# Reading mutations in a minibinder for FabZ

The target is 3-hydroxyacyl-[acyl-carrier-protein] dehydratase FabZ from Bacteroidota.

Target sequence: MIKKPPFDIYADPIYDINQIKAILPHRSPFLLVDKVLEMSEGHIVAQKNVTMDEPFFQGHFPDEPLMPGVLLVEAMAQAGGIFVLNTVEEPHLYSTYFLKIYKVRFRAKVVPGDVVIFSIELTSPIKRGICSIRGEAFVGNKVVMEAELMAQITKNKQK

Starting binder sequence: SVEAELERAARSEDEDVSTAARDALEVIRRLKRAGASPRSYYKEAMRAIDRVFTRGVEIDNALALLELYRSLMEEAERAQ

In silico complex, binder last:
């Protein structure tokens, strides 16, 4: 079951940005997850603050600045990557490859000033390093995006 | 090159991918003809890819679109 709002964005996070950087290889300006609010064997809740100074708003803009939907998909995938890598004891020894990102639907625009919460659940037991997850993204109580993802987790330096 | 990657994607059997790639190529060609810098026309091509997601329909090959977007972003940054 996808965890639903409300979420306490001011509680101490399960992972802060430094702990996220220890798990994910992404770096500024392409690291799109700011903190992890909840984590269990079956789900993760992650947060992205959208600000006007983001690189994807720089340069020549239309009159209506919107967070690109492609980057919302990327941010959800990064949150999913944290979840998948957290299932192993030494995450830095593994790489995550997304095999499919599908059933993607956008339901509302995301603008500067929004706080986006990605709520992601495991949809089946992990087998042979393959993880199937489903996610919803929220701004307040509103669903703004949903997707399903399939990832493969592989140990680096094959043995 | 990213243009070659877009040309291949333009021939995709997935209509969302092929439409996005053709639109991105058209933007690149138009802005090159207008004298725009590579940073500028690659950024506009990224917007063309993203427009596929804003049409309110379900997308079944978002990974391919994300890969094109990332390739364009890297080229735009390289062009600084």
């Amino acid at each position: 079951m996808i965890k639903k709002p409300p979420f306490d964005i001011y509680a101490d996070p399960i992972y802060d940005i430094n702990q996220i950087k220890a798990i994910l290889p992404h770096r500024s300006p392409f690291l799109l997850v700011d903190k992890v609010l909840e984590m269990s064997e079956g789900h993760i809740v992650a947060q992205k603050n959208v600000t006007m100074d983001e690189p994807f708003f720089q340069g020549h803009f239309p009159d209506e600045p919107l967070m690109p939907g492609v980057l919302l998909v990327e941010a959800m995938a990064q949150a999913g990557g944290i979840f998948v890598l957290n299932t192993v004891e030494e995450p830095h020894l593994y790489s995550t490859y997304f095999l499919k990102i599908y059933k993607v639907r956008f339901r509302a625009k995301v603008v500067p000033g929004d706080v986006v919460i990605f709520s992601i659940e495991l949809t089946s037991p992990i087998k042979r390093g393959i993880c199937s997850i489903r996610g919803e993204a929220f701004v307040g109580n509103k669903v703004v995006m949903e997707a399903e993802l399939m990832a493969q987790i592989t140990k680096n330096k094959q043995k | 090159s990213v243009e070659a990657e877009l040309e291949r994607a333009a021939r995709s059997e997935d209509e969302d991918v092929s439409t996005a790639a053709r639109d991105a190529l058209e933007v690149i060609r138009r802005l090159k003809r207008a004298g725009a810098s590579p940073r500028s026309y690659y950024k506009e091509a990224m917007r063309a890819i993203d427009r596929v997601f804003t049409r309110g329909v379900e997308i079944d090959n978002a990974l391919a679109l994300l890969e094109l977007y990332r390739s364009l972003m890297e080229e735009a940054e390289r062009a600084q």

Every structure and every effect on binding described here comes from computation, not from experiment.

## Candidate 1

What happens when the binder receives Asp50Arg in helix 3 and Glu58Tyr in the following loop? The pair is predicted to impair binding severely. Asp50 originally rests against the target's Pro68 and Val70 and hydrogen-bonds to the backbone of its Gly69 and Val70, while Glu58 lies against target Lys103. The mutant has no reliable pose. Arginine probably cannot replace a short acceptor beside backbone NH groups, although Tyr58 may share the blame.

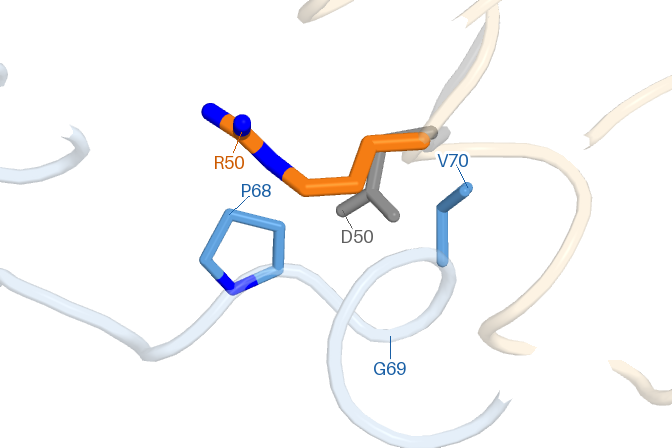
Asp50Arg, overlaid on the earlier pose near target Pro68, Gly69 and Val70, with the old side chain gray, the new one orange and target residues blue. Throughout, dashed lines are the polar contacts of just the one model drawn; the text follows the consensus of the predictions, so the two can differ.

## Candidate 2

How does a more hydrophobic helix 3, with Arg47Phe, Asp50Val and Phe53Trp, fare? It is expected to be a much weaker binder, and its placement is uncertain. Phenylalanine cannot make Arg47's hydrogen bond to the backbone of target His60, and valine lacks Asp50's acceptor oxygens. Tryptophan may also crowd the patch that Phe53 covers, formed by target Val70, Val73, Val104 and Phe106.

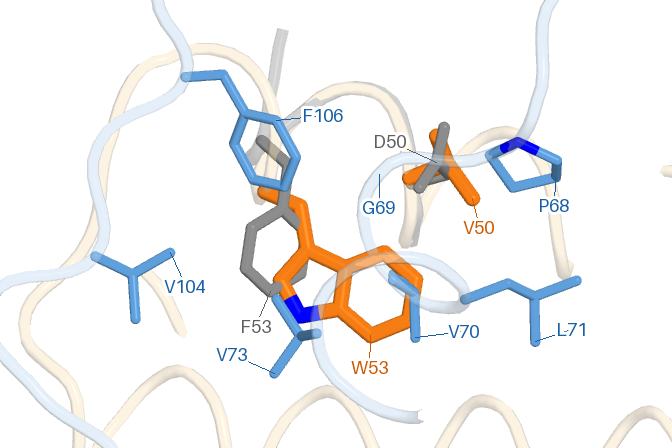
Phe53Trp and Asp50Val, overlaid on the earlier pose near target Pro68, Val70, Val73, Val104 and Phe106.

## Candidate 3

What if Phe53Val shrinks a helix 3 side chain while Gly56Trp adds one to the loop? Predicted binding is sharply reduced. Val53 still reaches the target's Val70 and Phe106, but not its Val73 or Val104. Trp56 settles against target Phe106, Arg107 and Ala108, giving up glycine's backbone hydrogen bond to Arg105. The new surface apparently fails to make up for these losses.

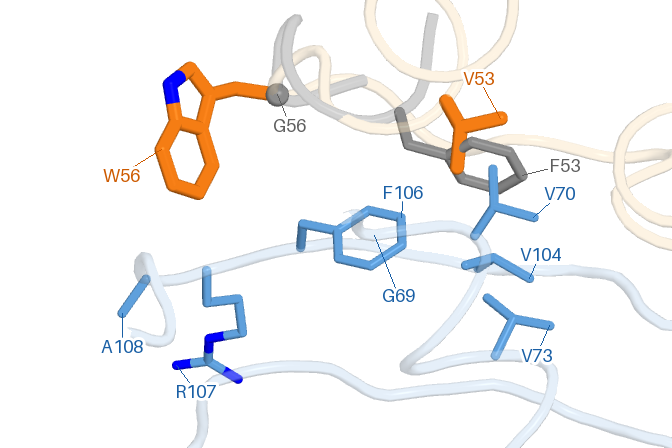
Phe53Val and Gly56Trp beside target Val70, Val73, Val104, Phe106, Arg107 and Ala108.

## Candidate 4

Do the mild substitutions Glu44Gln in helix 3 and Asn61Ser in the loop matter? Together they are computed to be highly unfavorable. The original residues only graze target His60 and Ile101, respectively, and neither replacement holds a lasting contact. The binder shifts, losing contacts that include Asp50 against target Val70 and Phe53 against target Val104, while gaining others. Such faint original contacts do not explain so large an effect.

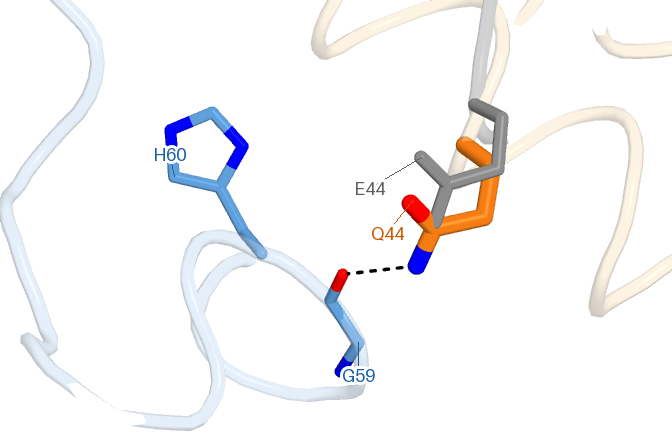
Glu44Gln near target Gly59 and His60.

## Candidate 5

What follows from Asp50Ser in helix 3 together with Met73Arg in helix 4? These mutations are expected to reduce affinity greatly. Ser50 hydrogen-bonds to target His60 but abandons aspartate's hold on the target's Pro68, Gly69 and Val70. Arg73 lies against target Phe30 as methionine does, now bringing a charge to a nonpolar spot. Either change could be costly.

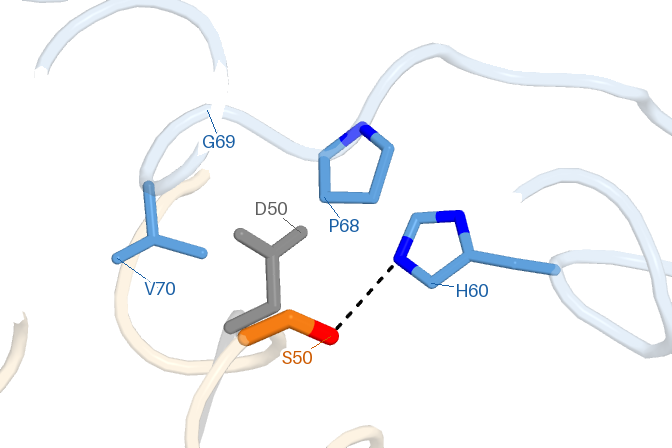
Asp50Ser with target His60, Pro68, Gly69 and Val70.

## Candidate 6

How do Val57Met in the loop and Ala62Leu in helix 4 affect the design? Predicted binding is greatly reduced, and no dependable pose emerges. Val57 only skims target Val104 and Arg105. Ala62, however, nestles against target Ile101 and Val104 and shares a backbone hydrogen bond with Ile101. Such a close approach may leave little room for leucine, though its effect is not isolated.

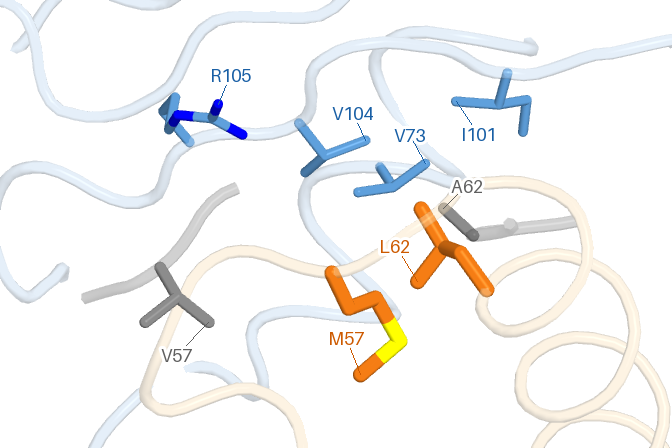
Ala62Leu and Val57Met near target Val73, Ile101, Val104 and Arg105.

## Candidate 7

What about Asp50Ala and Phe53Asn in helix 3, combined with Ala62Glu in helix 4? This candidate is expected to be a far weaker binder, with no trustworthy placement. Alanine removes Asp50's hydrogen bonds to the target backbone, asparagine replaces the ring covering the hydrophobic patch, and glutamate brings charge toward target Ile101 and Val104. Any of these could account for the result.

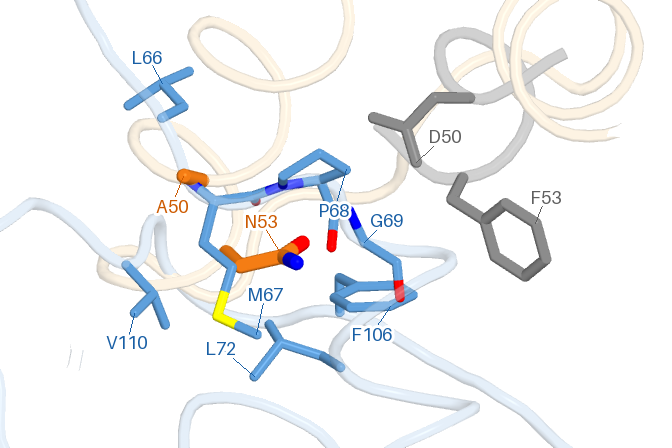
Phe53Asn and Asp50Ala, overlaid on the earlier pose near target Pro68, Gly69, Leu72 and Phe106.

## Candidate 8

How does leucine serve in helix 3 and the loop, through Phe53Leu and Ile59Leu? The pair is computed to be strongly unfavorable, leaving the pose unresolved. Leucine may fill the patch around target Val73 and Phe106 less well than an aromatic ring. Ile59 meets target Lys103 and Val104 through backbone hydrogen bonds, which leucine could also form, so contacts offer no clear explanation there.

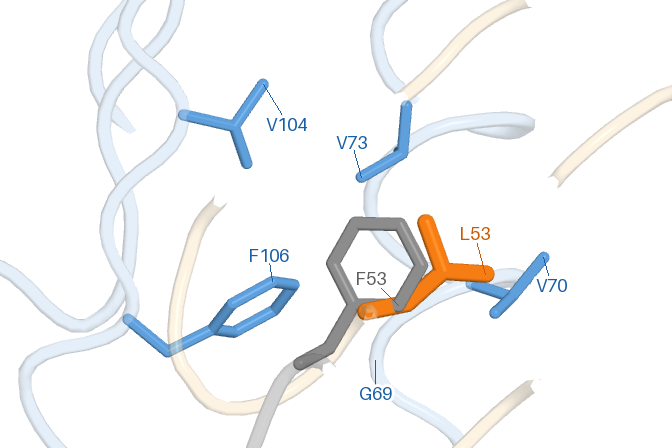
Phe53Leu, overlaid on the earlier pose near target Val70, Val73, Val104 and Phe106.

## Candidate 9

What do Arg47Gln in helix 3, Asp60Pro in the loop and Arg70Pro in helix 4 do? They are predicted to impair binding badly, and the binder cannot be placed with confidence. Arg47 and Asp60 originally hydrogen-bond to the backbone at target His60 and Lys103, respectively, while Arg70 just brushes target Phe30 and Glu74. Proline lacks a backbone NH and restricts the chain, so it may distort both loop and helix.

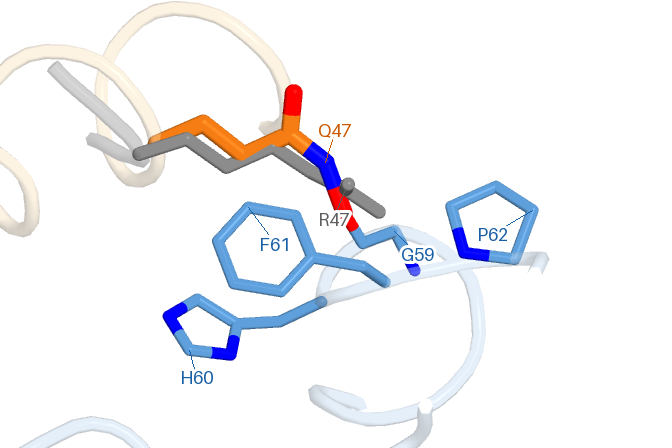
Arg47Gln near target Gly59, His60, Phe61 and Pro62.

## Candidate 10

How does the binder respond to Ile59Phe in the loop with Arg70Gln in helix 4? Predicted binding is steeply reduced, again without a credible pose. Arg70 has little target contact to lose. A bulky ring at binder position 59 might disturb the backbone pairing with target Lys103 and Val104, but that remains an inference.

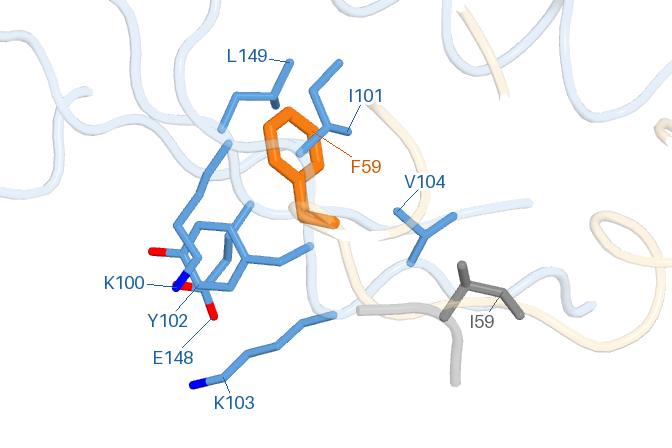
Ile59Phe, overlaid on the earlier pose near target Ile101, Tyr102, Lys103 and Val104.

## Candidate 11

What comes of Val57Asp in the loop and Leu65Phe in helix 4? The pair is predicted to improve binding, making this the best design so far. Asp57, like valine, only skims target Val104 and Arg105, though its negative charge may suit the arginine. Phe65 lightly touches target Val70, where leucine has no lasting contact.

Elsewhere, the binder's Phe53, Thr54 and Leu63 gain packing against target Gly69, Phe106 and Lys100, respectively. Arg47 loses its bond to target His60, and Asp50 its packing against target Val70. The benefit may therefore be indirect, and neither mutation can claim it alone.

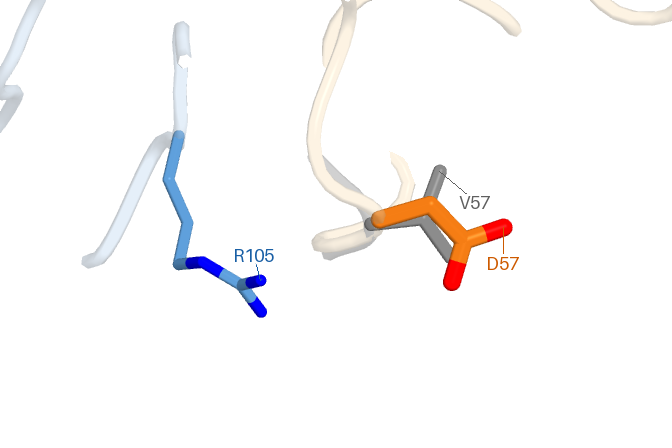
Val57Asp beside target Arg105.

## Candidate 12

With Asp57 and Phe65 carried forward, what do Arg39Lys in helix 3 and Asp60Gln in the loop change? They are expected to reduce affinity substantially. Lys39 loses arginine's faint touch on target Gln58. Asp60, by now only brushing target Ile101, Tyr102 and Lys103, becomes a glutamine that misses Lys103. Binder Leu63 also loses its packing against target Lys100 and Ile101, suggesting that the disturbance spreads along the strand.

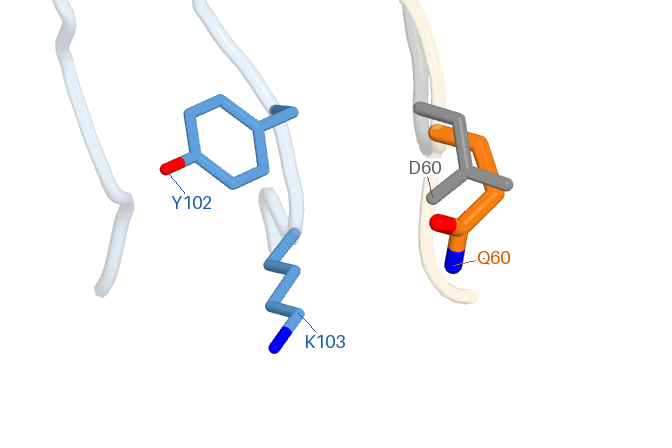
Asp60Gln near target Tyr102 and Lys103.

## Candidate 13

How do Ile59Gln and Asp60Asn in the loop fare alongside Arg70Leu in helix 4? The combination is computed to be favorable and becomes the best design so far, retaining Asp57 and Phe65. Gln59 preserves the backbone pairing with target Lys103 and Val104. Asn60 lies against target Tyr102 and hydrogen-bonds to the backbone of Lys103, perhaps because a short amide fits well there. Leu70 packs against target Glu74, which arginine only grazes.

Binder Lys43 and Arg47 also gain hydrogen bonds to target Gln58, and Asp50 regains its packing against target Val70. The three mutations are carried forward together, their separate contributions unknown.

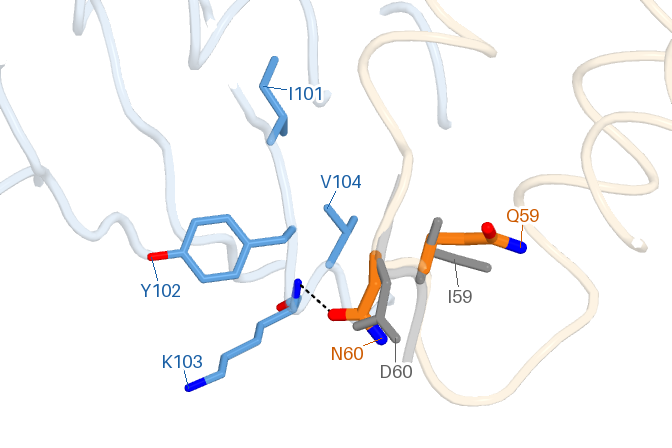
Ile59Gln and Asp60Asn along target Ile101, Tyr102, Lys103 and Val104.

## Candidate 14

What is the effect of Lys43Thr and Arg47Tyr in helix 3, plus Met73Ile in helix 4? This candidate is expected to be a weaker binder than the best design so far. Thr43 loses lysine's hydrogen bond to target Gln58. Tyr47 keeps arginine's packing and its bond to the backbone of target Gln58, but not the bond to Gly59. Ile73 retains target Phe30 while losing Pro29 and Leu71, and other helix 4 contacts lapse. Long, flexible side chains seem better able to reach these sites.

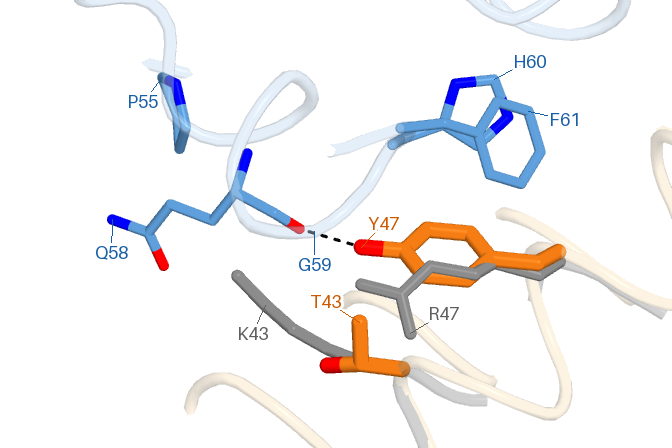
Arg47Tyr and Lys43Thr near target Pro55, Gln58, Gly59 and His60.

## Candidate 15

What happens when Ala62Thr and Leu63Pro alter the start of helix 4? Predicted binding is heavily reduced. Thr62 adds contact with target Val73 and hydrogen-bonds to the Ile101 backbone, but alanine's backbone-to-backbone pairing disappears. Pro63 scarcely reaches target Ile101, whereas leucine covers Phe98, Leu99 and Ile101. Losing both pairing and hydrophobic cover plausibly loosens the binder from this strand.

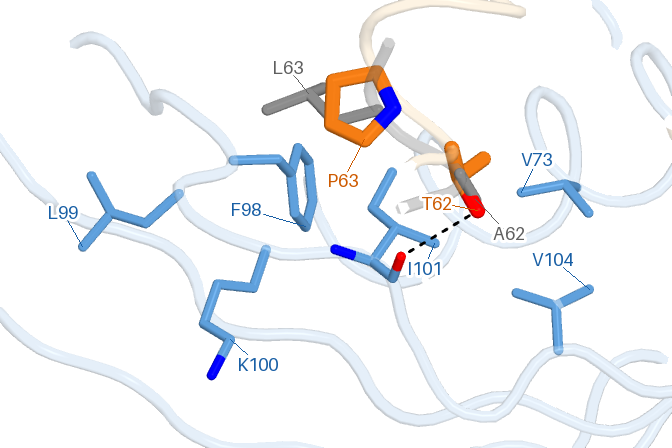
Ala62Thr and Leu63Pro beside target Val73, Phe98, Leu99 and Ile101.

## Candidate 16

How do Arg47Gln and Thr54His in helix 3 combine with Glu74Trp in helix 4? The set is computed to be very unfavorable. Gln47 keeps a hydrogen bond to the backbone of target Gly59 but loses arginine's bond to Gln58 and its packing against Gly59 and His60. His54 gives up threonine's contact with target Phe106. Trp74 rests against target Phe30, which glutamate only brushes, yet this apparently cannot offset the losses.

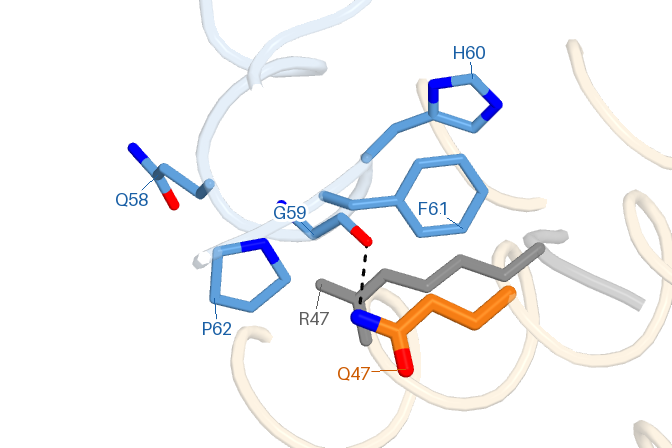
Arg47Gln near target Gln58, Gly59, His60 and Phe61.

## What this target wants from a binder

Candidate 13 is the best design overall, carrying Val57Asp, Ile59Gln, Asp60Asn, Leu65Phe and Arg70Leu. It is expected to be a much stronger binder than the starting design, and its interface is modelled with confidence.

Final binder sequence: SVEAELERAARSEDEDVSTAARDALEVIRRLKRAGASPRSYYKEAMRAIDRVFTRGDEQNNALAFLELYLSLMEEAERAQ

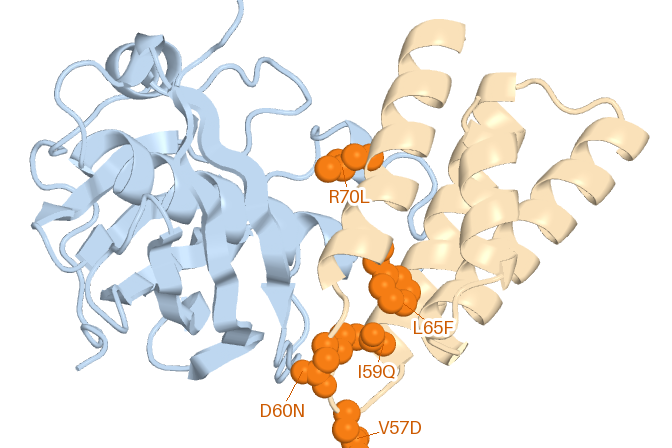
The final complex, with the target pale blue, the binder pale orange and side chains that differ from the start as orange spheres.

In binder helix 3, the predictions favor long hydrogen-bond donors at positions 39, 43 and 47, facing target Gln58 and Gly59. They favor aspartate at 50 for the backbone of target Gly69 and Val70, phenylalanine at 53 for the hydrophobic patch, and threonine at 54 against target Phe106.

Along the target strand and loop from Phe98 to Arg105, the predictions favor backbone pairing through binder Gln59 and a small Ala62, supported by the short amide of Asn60 and hydrophobic Leu63. Binder Glu58 adds a salt bridge to target Arg105. Farther along helix 4, the favored surface is largely nonpolar, with Leu66, Tyr69, Leu70 and Met73 covering target Val70, Leu71, Glu74 and Phe30.

The predictions argue against replacing binder Asp50 or Phe53, enlarging Ala62, or placing proline in the loop or helix 4. Because every candidate combines mutations, these preferences are inferences about individual positions.